A binder at this site had to satisfy two kinds of surface at once: a proline-rich loop offering nonpolar rings and backbone hydrogen-bonding groups, and a neighbouring helix bearing positive charges. The target was a GAF domain-containing protein from Verrucomicrobiota.

Target sequence: MSSKRQKVEIALALGFFLRKIASPRMKETTCKKLQEIGAFALAGGCTRKRMKQLVEMIRAARNYRWLAVYKIVKDEFVILAGTGNEPPTYPQFPITQGLCGAALESGKPIIVGDVHKDPRHLPAFHTTRSEIVVPMRNNEHQRILGMLDVESDKLNAFDEEDRQFLERAGGLIAHCLH

Starting minibinder: MKFPKFSSPKQALDRAQYIYLQISDDGDDDDDSKMSDEDKEKLEKALKKLAKEAKKLGFKLSYEDLLKAIKERYQ

Here is the predicted structure of the unmutated complex.
Amino acid sequence: MSSKRQKVEIALALGFFLRKIASPRMKETTCKKLQEIGAFALAGGCTRKRMKQLVEMIRAARNYRWLAVYKIVKDEFVILAGTGNEPPTYPQFPITQGLCGAALESGKPIIVGDVHKDPRHLPAFHTTRSEIVVPMRNNEHQRILGMLDVESDKLNAFDEEDRQFLERAGGLIAHCLH
Amino acid sequence: MKFPKFSSPKQALDRAQYIYLQISDDGDDDDDSKMSDEDKEKLEKALKKLAKEAKKLGFKLSYEDLLKAIKERYQ
Repeated sequence: MSSKRQKVEIALALGFFLRKIASPRMKETTCKKLQEIGAFALAGGCTRKRMKQLVEMIRAARNYRWLAVYKIVKDEFVILAGTGNEPPTYPQFPITQGLCGAALESGKPIIVGDVHKDPRHLPAFHTTRSEIVVPMRNNEHQRILGMLDVESDKLNAFDEEDRQFLERAGGLIAHCLH
Repeated sequence: MKFPKFSSPKQALDRAQYIYLQISDDGDDDDDSKMSDEDKEKLEKALKKLAKEAKKLGFKLSYEDLLKAIKERYQ
């Protein structure tokens, strides 16, 4: 009974995923990486081990320095998975803080070319110079369940293609945040 | 620019719990054990480093305090 409902839910997510990855603004190589991420996400459940692999696949797809997925739990962002071995300074913080808090309030992605010029910045690492945060939504409810946070030590590291890719990748794994 | 510092003991505990999750896995195996001896050594080293950093900032958080917080979450 629950297994059949789960398979139906996965099939619906796949249909949404296929429509999303047909974006005309992404390079073919980026689209192929997104397809690989989607296939991996649909092949199994939402264990911590699989979430670690998914965030690493997202990082490697565009050679990001660091990224993490935060879930919204009550009034806090709580990290579920991040790349690399070094933890961010604040693996858990109020939903009112950081660029993640600003993105939750606006409901839209935020790209900051120089975090030292943005007072909203709550650095994961002292070396961070630019950041993109992208709300993660459930396909069925459009509710923001968490944030995909990507940080770089280079100025102006993120553009519109990164935003499109990260919105699509976030949508592929948002069901793991319920 | 300077590395952001802990402003509360809770932030240090949150980092300890994430370090544990980063090293441990909750895979699908039926085995009771989740950590190898190598992973246990990594965890010990990381928590001792975290306790040392917390002490430099004036917080009274020992390695044992951090380990206790992890056990309360995952036991």

The binder's N-terminal loop and first helix lay against the target's P87–P91 stretch, while the loop after that helix reached the target's R48 and K52. All structures and binding changes here were computed, and none was measured. Each variant carried swaps in the binder and was compared with the parent, the best design up to that point.

Q11E+R15M+D26T changed two residues of the first helix and one in the following loop. Q11 had rested on target Y90, R15 on target T89 and P91, and D26 had formed a salt bridge with target R48. The variant matched the parent in silico and was not kept. The pose shifted, with E11 still on target Y90, M15 on target P87 and P91, and T26 lacking a steady partner. New nonpolar contact may have offset the lost salt bridge.

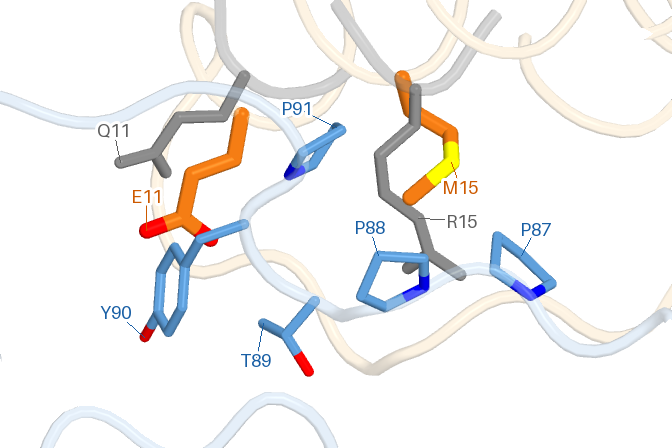
R15M and Q11E beside target P87–P91, with old side chains gray, new ones orange and target residues blue. In every panel, a dashed line is a polar contact in that particular model; the text counts only contacts that most of the models share.

P4E+I19V+D25E+D26S replaced a loop proline set among target T89, Y90, P123 and H126, a helix isoleucine on target P87, and two aspartates by target R48. It underperformed in silico, and no reliable pose emerged. Putting a charge among ring side chains, or removing the salt bridge, could have been responsible.

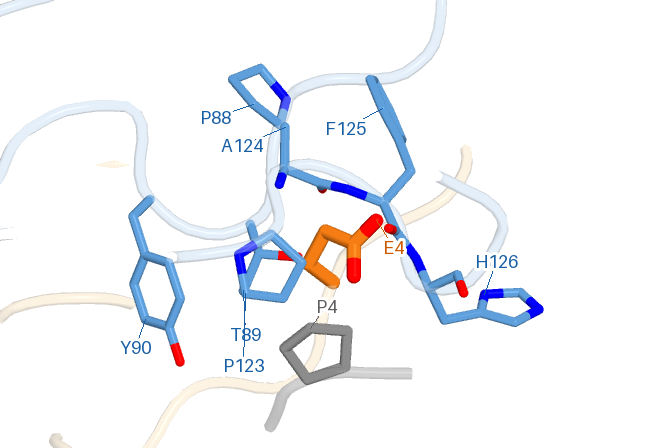
P4E, laid onto the parent's pose, near target T89, Y90, P123 and H126.

F3L+P4D+Y18F altered the same proline, its neighbour on target H126, and Y18 in the first helix. That tyrosine had nestled among target I79, P87, P88 and P91 and hydrogen-bonded to the target's G82 backbone. In silico the variant underperformed by a wide margin, and its placement was uncertain. Phenylalanine lacks the hydroxyl for that bond, a plausible cost, though P4D could also have hurt.

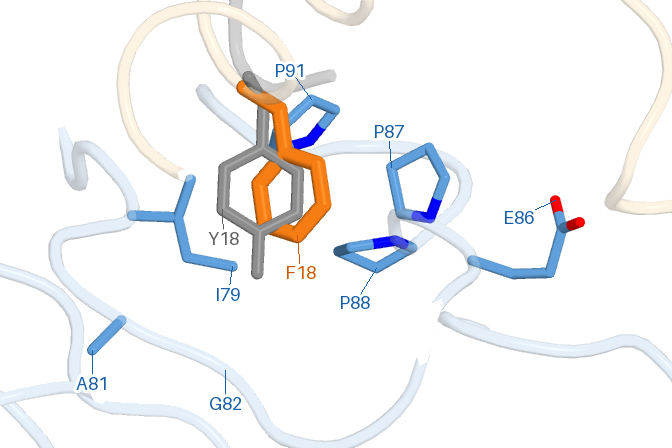
Y18F among target I79, G82, P87, P88 and P91.

P4T+R15N+Q22Y+D25V changed two residues touching target T89, an aspartate grazing target R48 and K49, and Q22, which had hydrogen-bonded to target K52 and G84. This combination greatly underperformed in silico. Without a dependable pose the cause stayed open, although tyrosine may have fitted poorly in the glutamine's polar niche.

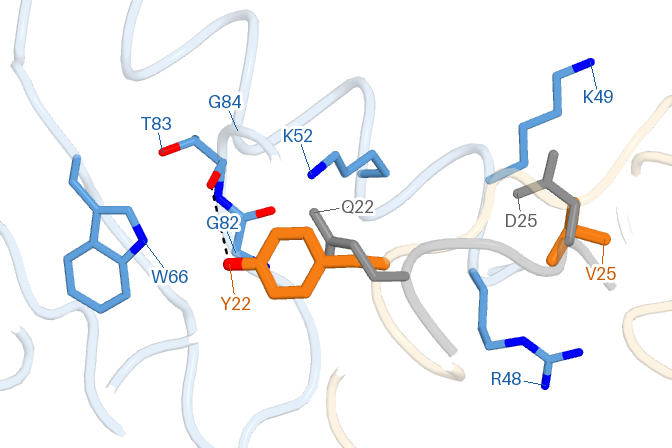
Q22Y and D25V near target R48, K49, K52 and G84.

In M1I+K2H+R15I, the outgoing M1 had touched target H116, K2 had brushed target H126, and R15 had lain on target T89 and P91. The variant far outperformed the parent in silico and took its place. I15 sat on target P87 and P91, H2 met target E86, and I1 skimmed target N85 and P87. Binder P4 also gained target P87 and left P123. A branched hydrocarbon probably suited the proline rings better than arginine, but the swap was not isolated, and methionine had reached the same rings without a net gain.

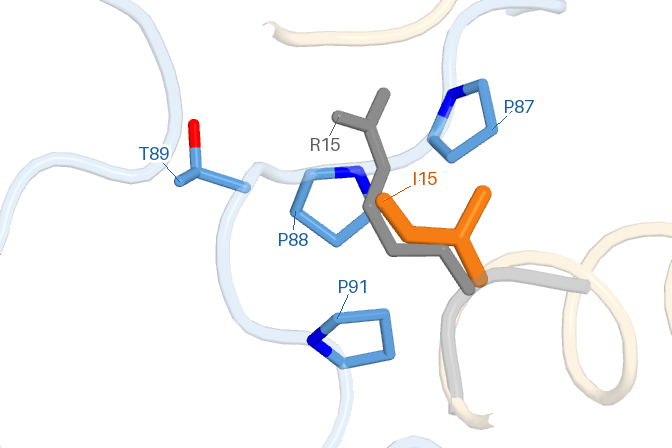
R15I beside target P87, P88, T89 and P91.

I1V+P4Y+Y18S+Q22K changed the lightly engaged first residue, the proline now on target P87 and T89, and the two helix residues bonded to the target backbone at G82 and G84. It underperformed heavily in silico and could not be placed reliably. Serine was probably too small to replace either the packing or the reach of Y18.

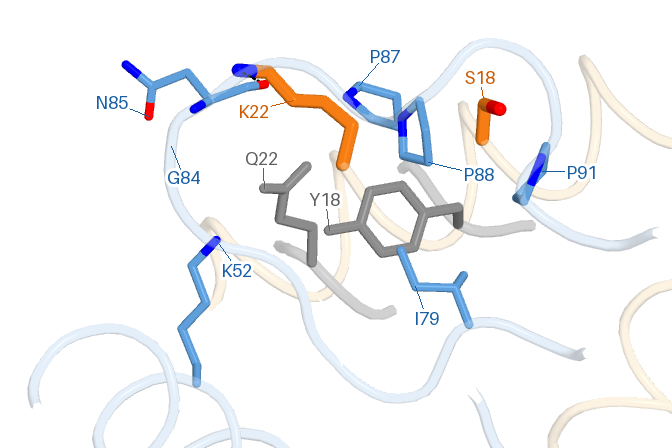
Y18S and Q22K near target K52, I79, G84, P87 and P91.

L21Q+R73Y replaced a first-helix leucine lying on target R48 and L80 and a third-helix arginine hydrogen-bonded to target Q92. The pair underperformed sharply in silico. Q21 kept target R48 and bonded to the L80 backbone, but Y73 found no steady partner, and binder positions 21, 24 and 25 lost their bonds to target K52. That weakened polar network was a likely cause.

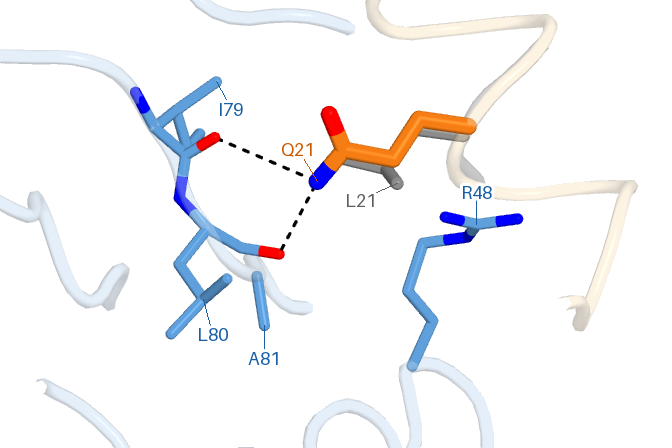
L21Q beside target R48, I79, L80 and A81.

P4M+Y18D+Q22H+D26K changed P4, Y18 and Q22 along the target's proline-rich loop, plus the aspartate against target T47 and R48. The result was a large underperformance in silico, with no trustworthy pose. A carboxylate among nonpolar residues and a lysine near target R48 were both plausible liabilities.

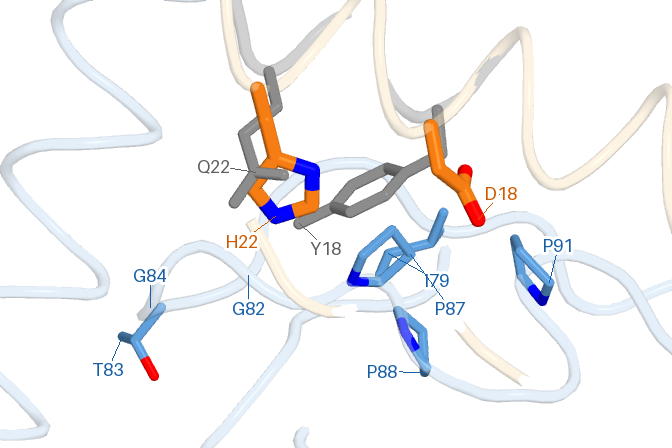
Y18D and Q22H, laid onto the parent's pose, near target I79, G82, G84, P87 and P91.

In H2K+S7P+D14Y+I70V, H2 had touched target E86 and first-helix D14 had touched target P91 and Q92, while loop S7 and third-helix I70 had no steady partners. This variant outperformed in silico and became the parent. K2 and Y14 kept their predecessors' partners, P7 settled on target Y90, and V70 stayed out of contact. Added ring-against-ring packing at positions 7 and 14 probably helped, though their shares could not be separated.

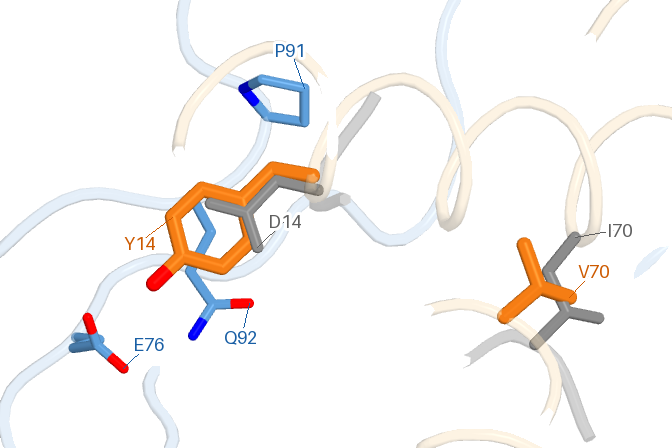
D14Y and I70V, shown with target E76, P91 and Q92.

F3L+D28N exchanged a loop phenylalanine now on target P87 and a loop aspartate with no lasting contact. Performance was level in silico, so the parent stayed. L3 still covered target P87, suggesting that this contact did not require an aromatic ring.

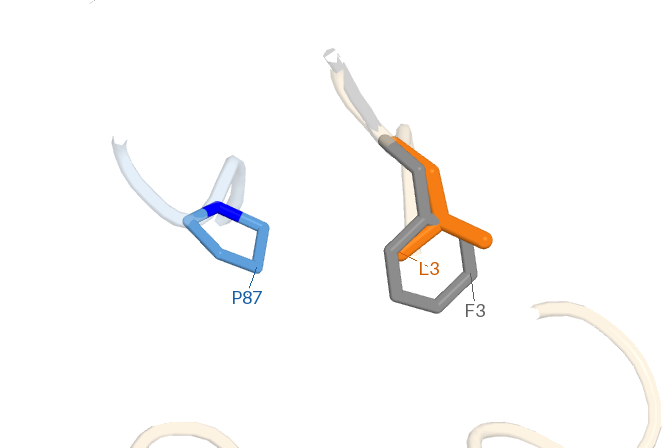
F3L beside target P87.

I1V+D25N shortened a residue on target P87 and neutralized an aspartate salt-bridged to target K52. In silico it tied with the parent, which was retained. V1 only grazed the target, while N25 touched target K49 and hydrogen-bonded to K52, perhaps making up for the salt bridge.

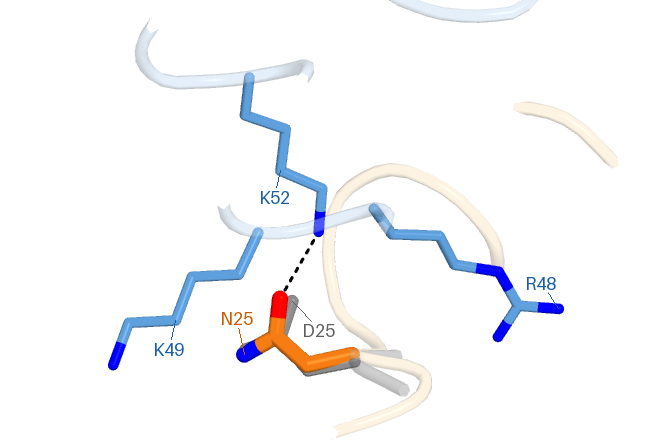
D25N near target R48, K49 and K52.

I19F+G27S+Y74F involved peripheral residues: helix I19 had brushed target P87, loop G27 had brushed target T47, and Y74 had no steady contact. The variant underperformed severely in silico. No new side chain engaged the target firmly, and binder L21 and Q22 lost their backbone bonds to target K52. The swapped residues' own contacts did not explain the loss, so an indirect change in shape was possible.

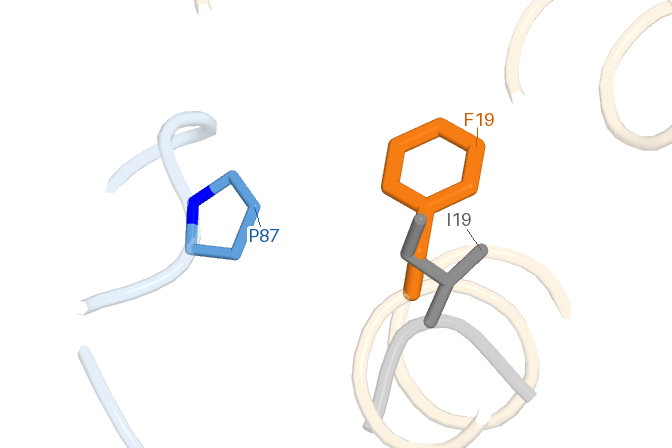
I19F near target P87.

I1M+D32V restored the original first residue in place of an isoleucine on target P87 and replaced an unengaged loop aspartate. It outperformed the parent in silico and was carried forward. M1 lay on target P87, and V32 made no steady contact. Binder Q22 gained a bond to the target's N85 backbone, and binder D30 a salt bridge with target R48. The acidic loop may have settled more favorably, but neither swap was tested alone.

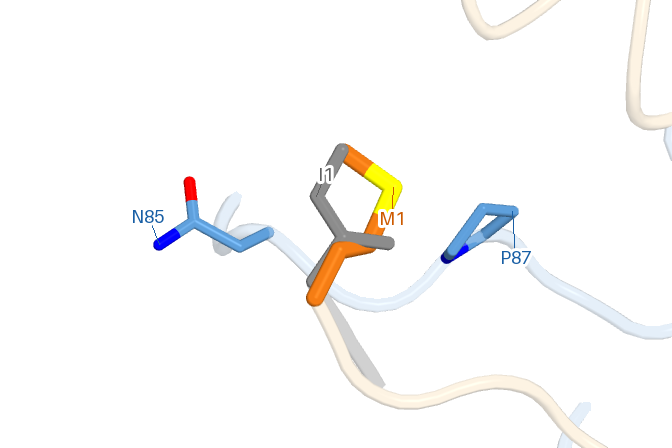
I1M beside target N85 and P87.

M1R+Y18R put arginines in place of the methionine on target P87 and the tyrosine among target I79 and the prolines. In silico it drastically underperformed. The binder took a different pose, with R1 disengaged and R18 bonded to target G84 and N85, close to the like charge of target K52. Lost ring packing and charge repulsion probably both contributed.

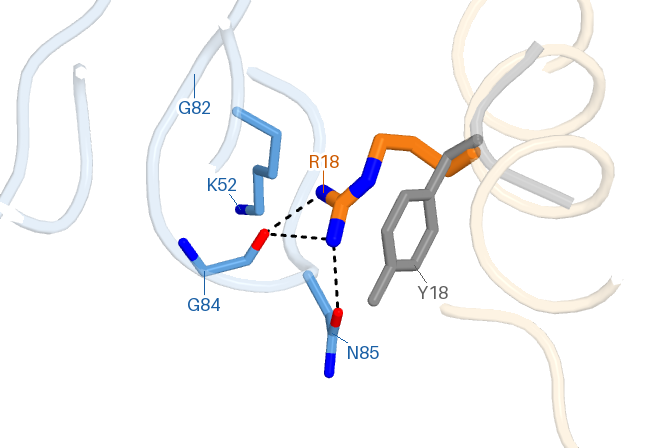
Y18R near target K52, G82, G84 and N85, with the parent laid onto the variant's pose.

Q11M+L21R+Q22G+D26E changed Q11 on target Y90, L21 on target R48, Q22 bonded to target K52 and N85, and D26, which now only grazed target R48. It underperformed by a large margin in silico and gave no reliable pose. R21 may have repelled target R48, while glycine would have removed a side-chain bond and could have loosened the helix.

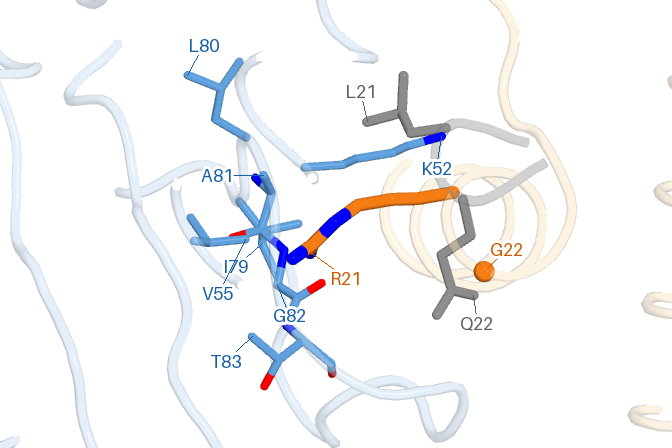
L21R and Q22G, laid onto the parent's pose, near target K52, I79, L80 and G82.

The best design was the I1M+D32V variant, which far outperformed the start in silico and had a confidently predicted interface. Positions 1 and 2 had reverted, leaving the net swaps S7P+D14Y+R15I+D32V+I70V.

Final sequence: MKFPKFPSPKQALYIAQYIYLQISDDGDDDDVSKMSDEDKEKLEKALKKLAKEAKKLGFKLSYEDLLKAVKERYQ

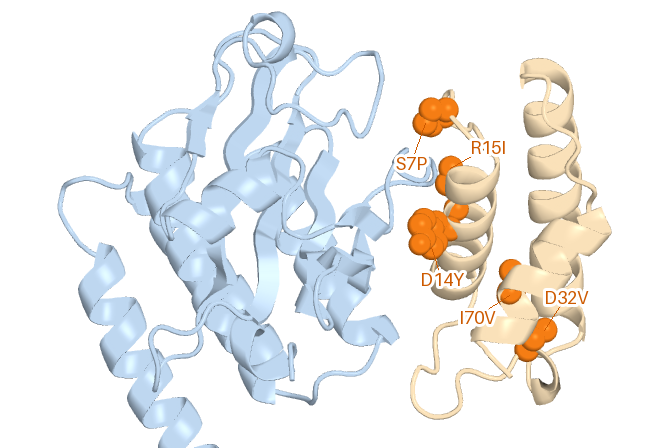
The final complex, with the target pale blue, the binder pale orange and side chains that differ from the start as orange spheres.

The predictions favored a largely nonpolar cover for the target's P87–P91 stretch. Binder Y18 lay at its centre, offering a ring for packing and a hydroxyl for the target's G82 backbone. Around it were an aliphatic residue at 15, an aromatic at 14, prolines at 4 and 7, and hydrophobic residues at 1 and 3, where some variation was tolerated. Toward target R48 and K52, the favored binder combined L21 and Q22, backbone bonds from positions 21, 22 and 24, aspartate or asparagine at 25, and aspartate at 30.

The predictions argued against replacing binder P4, Y18, L21 or Q22, since every variant that did so underperformed, although always alongside other swaps. They also suggested avoiding positive charge near the target's basic helix, and changes that cost the backbone bonds to target K52.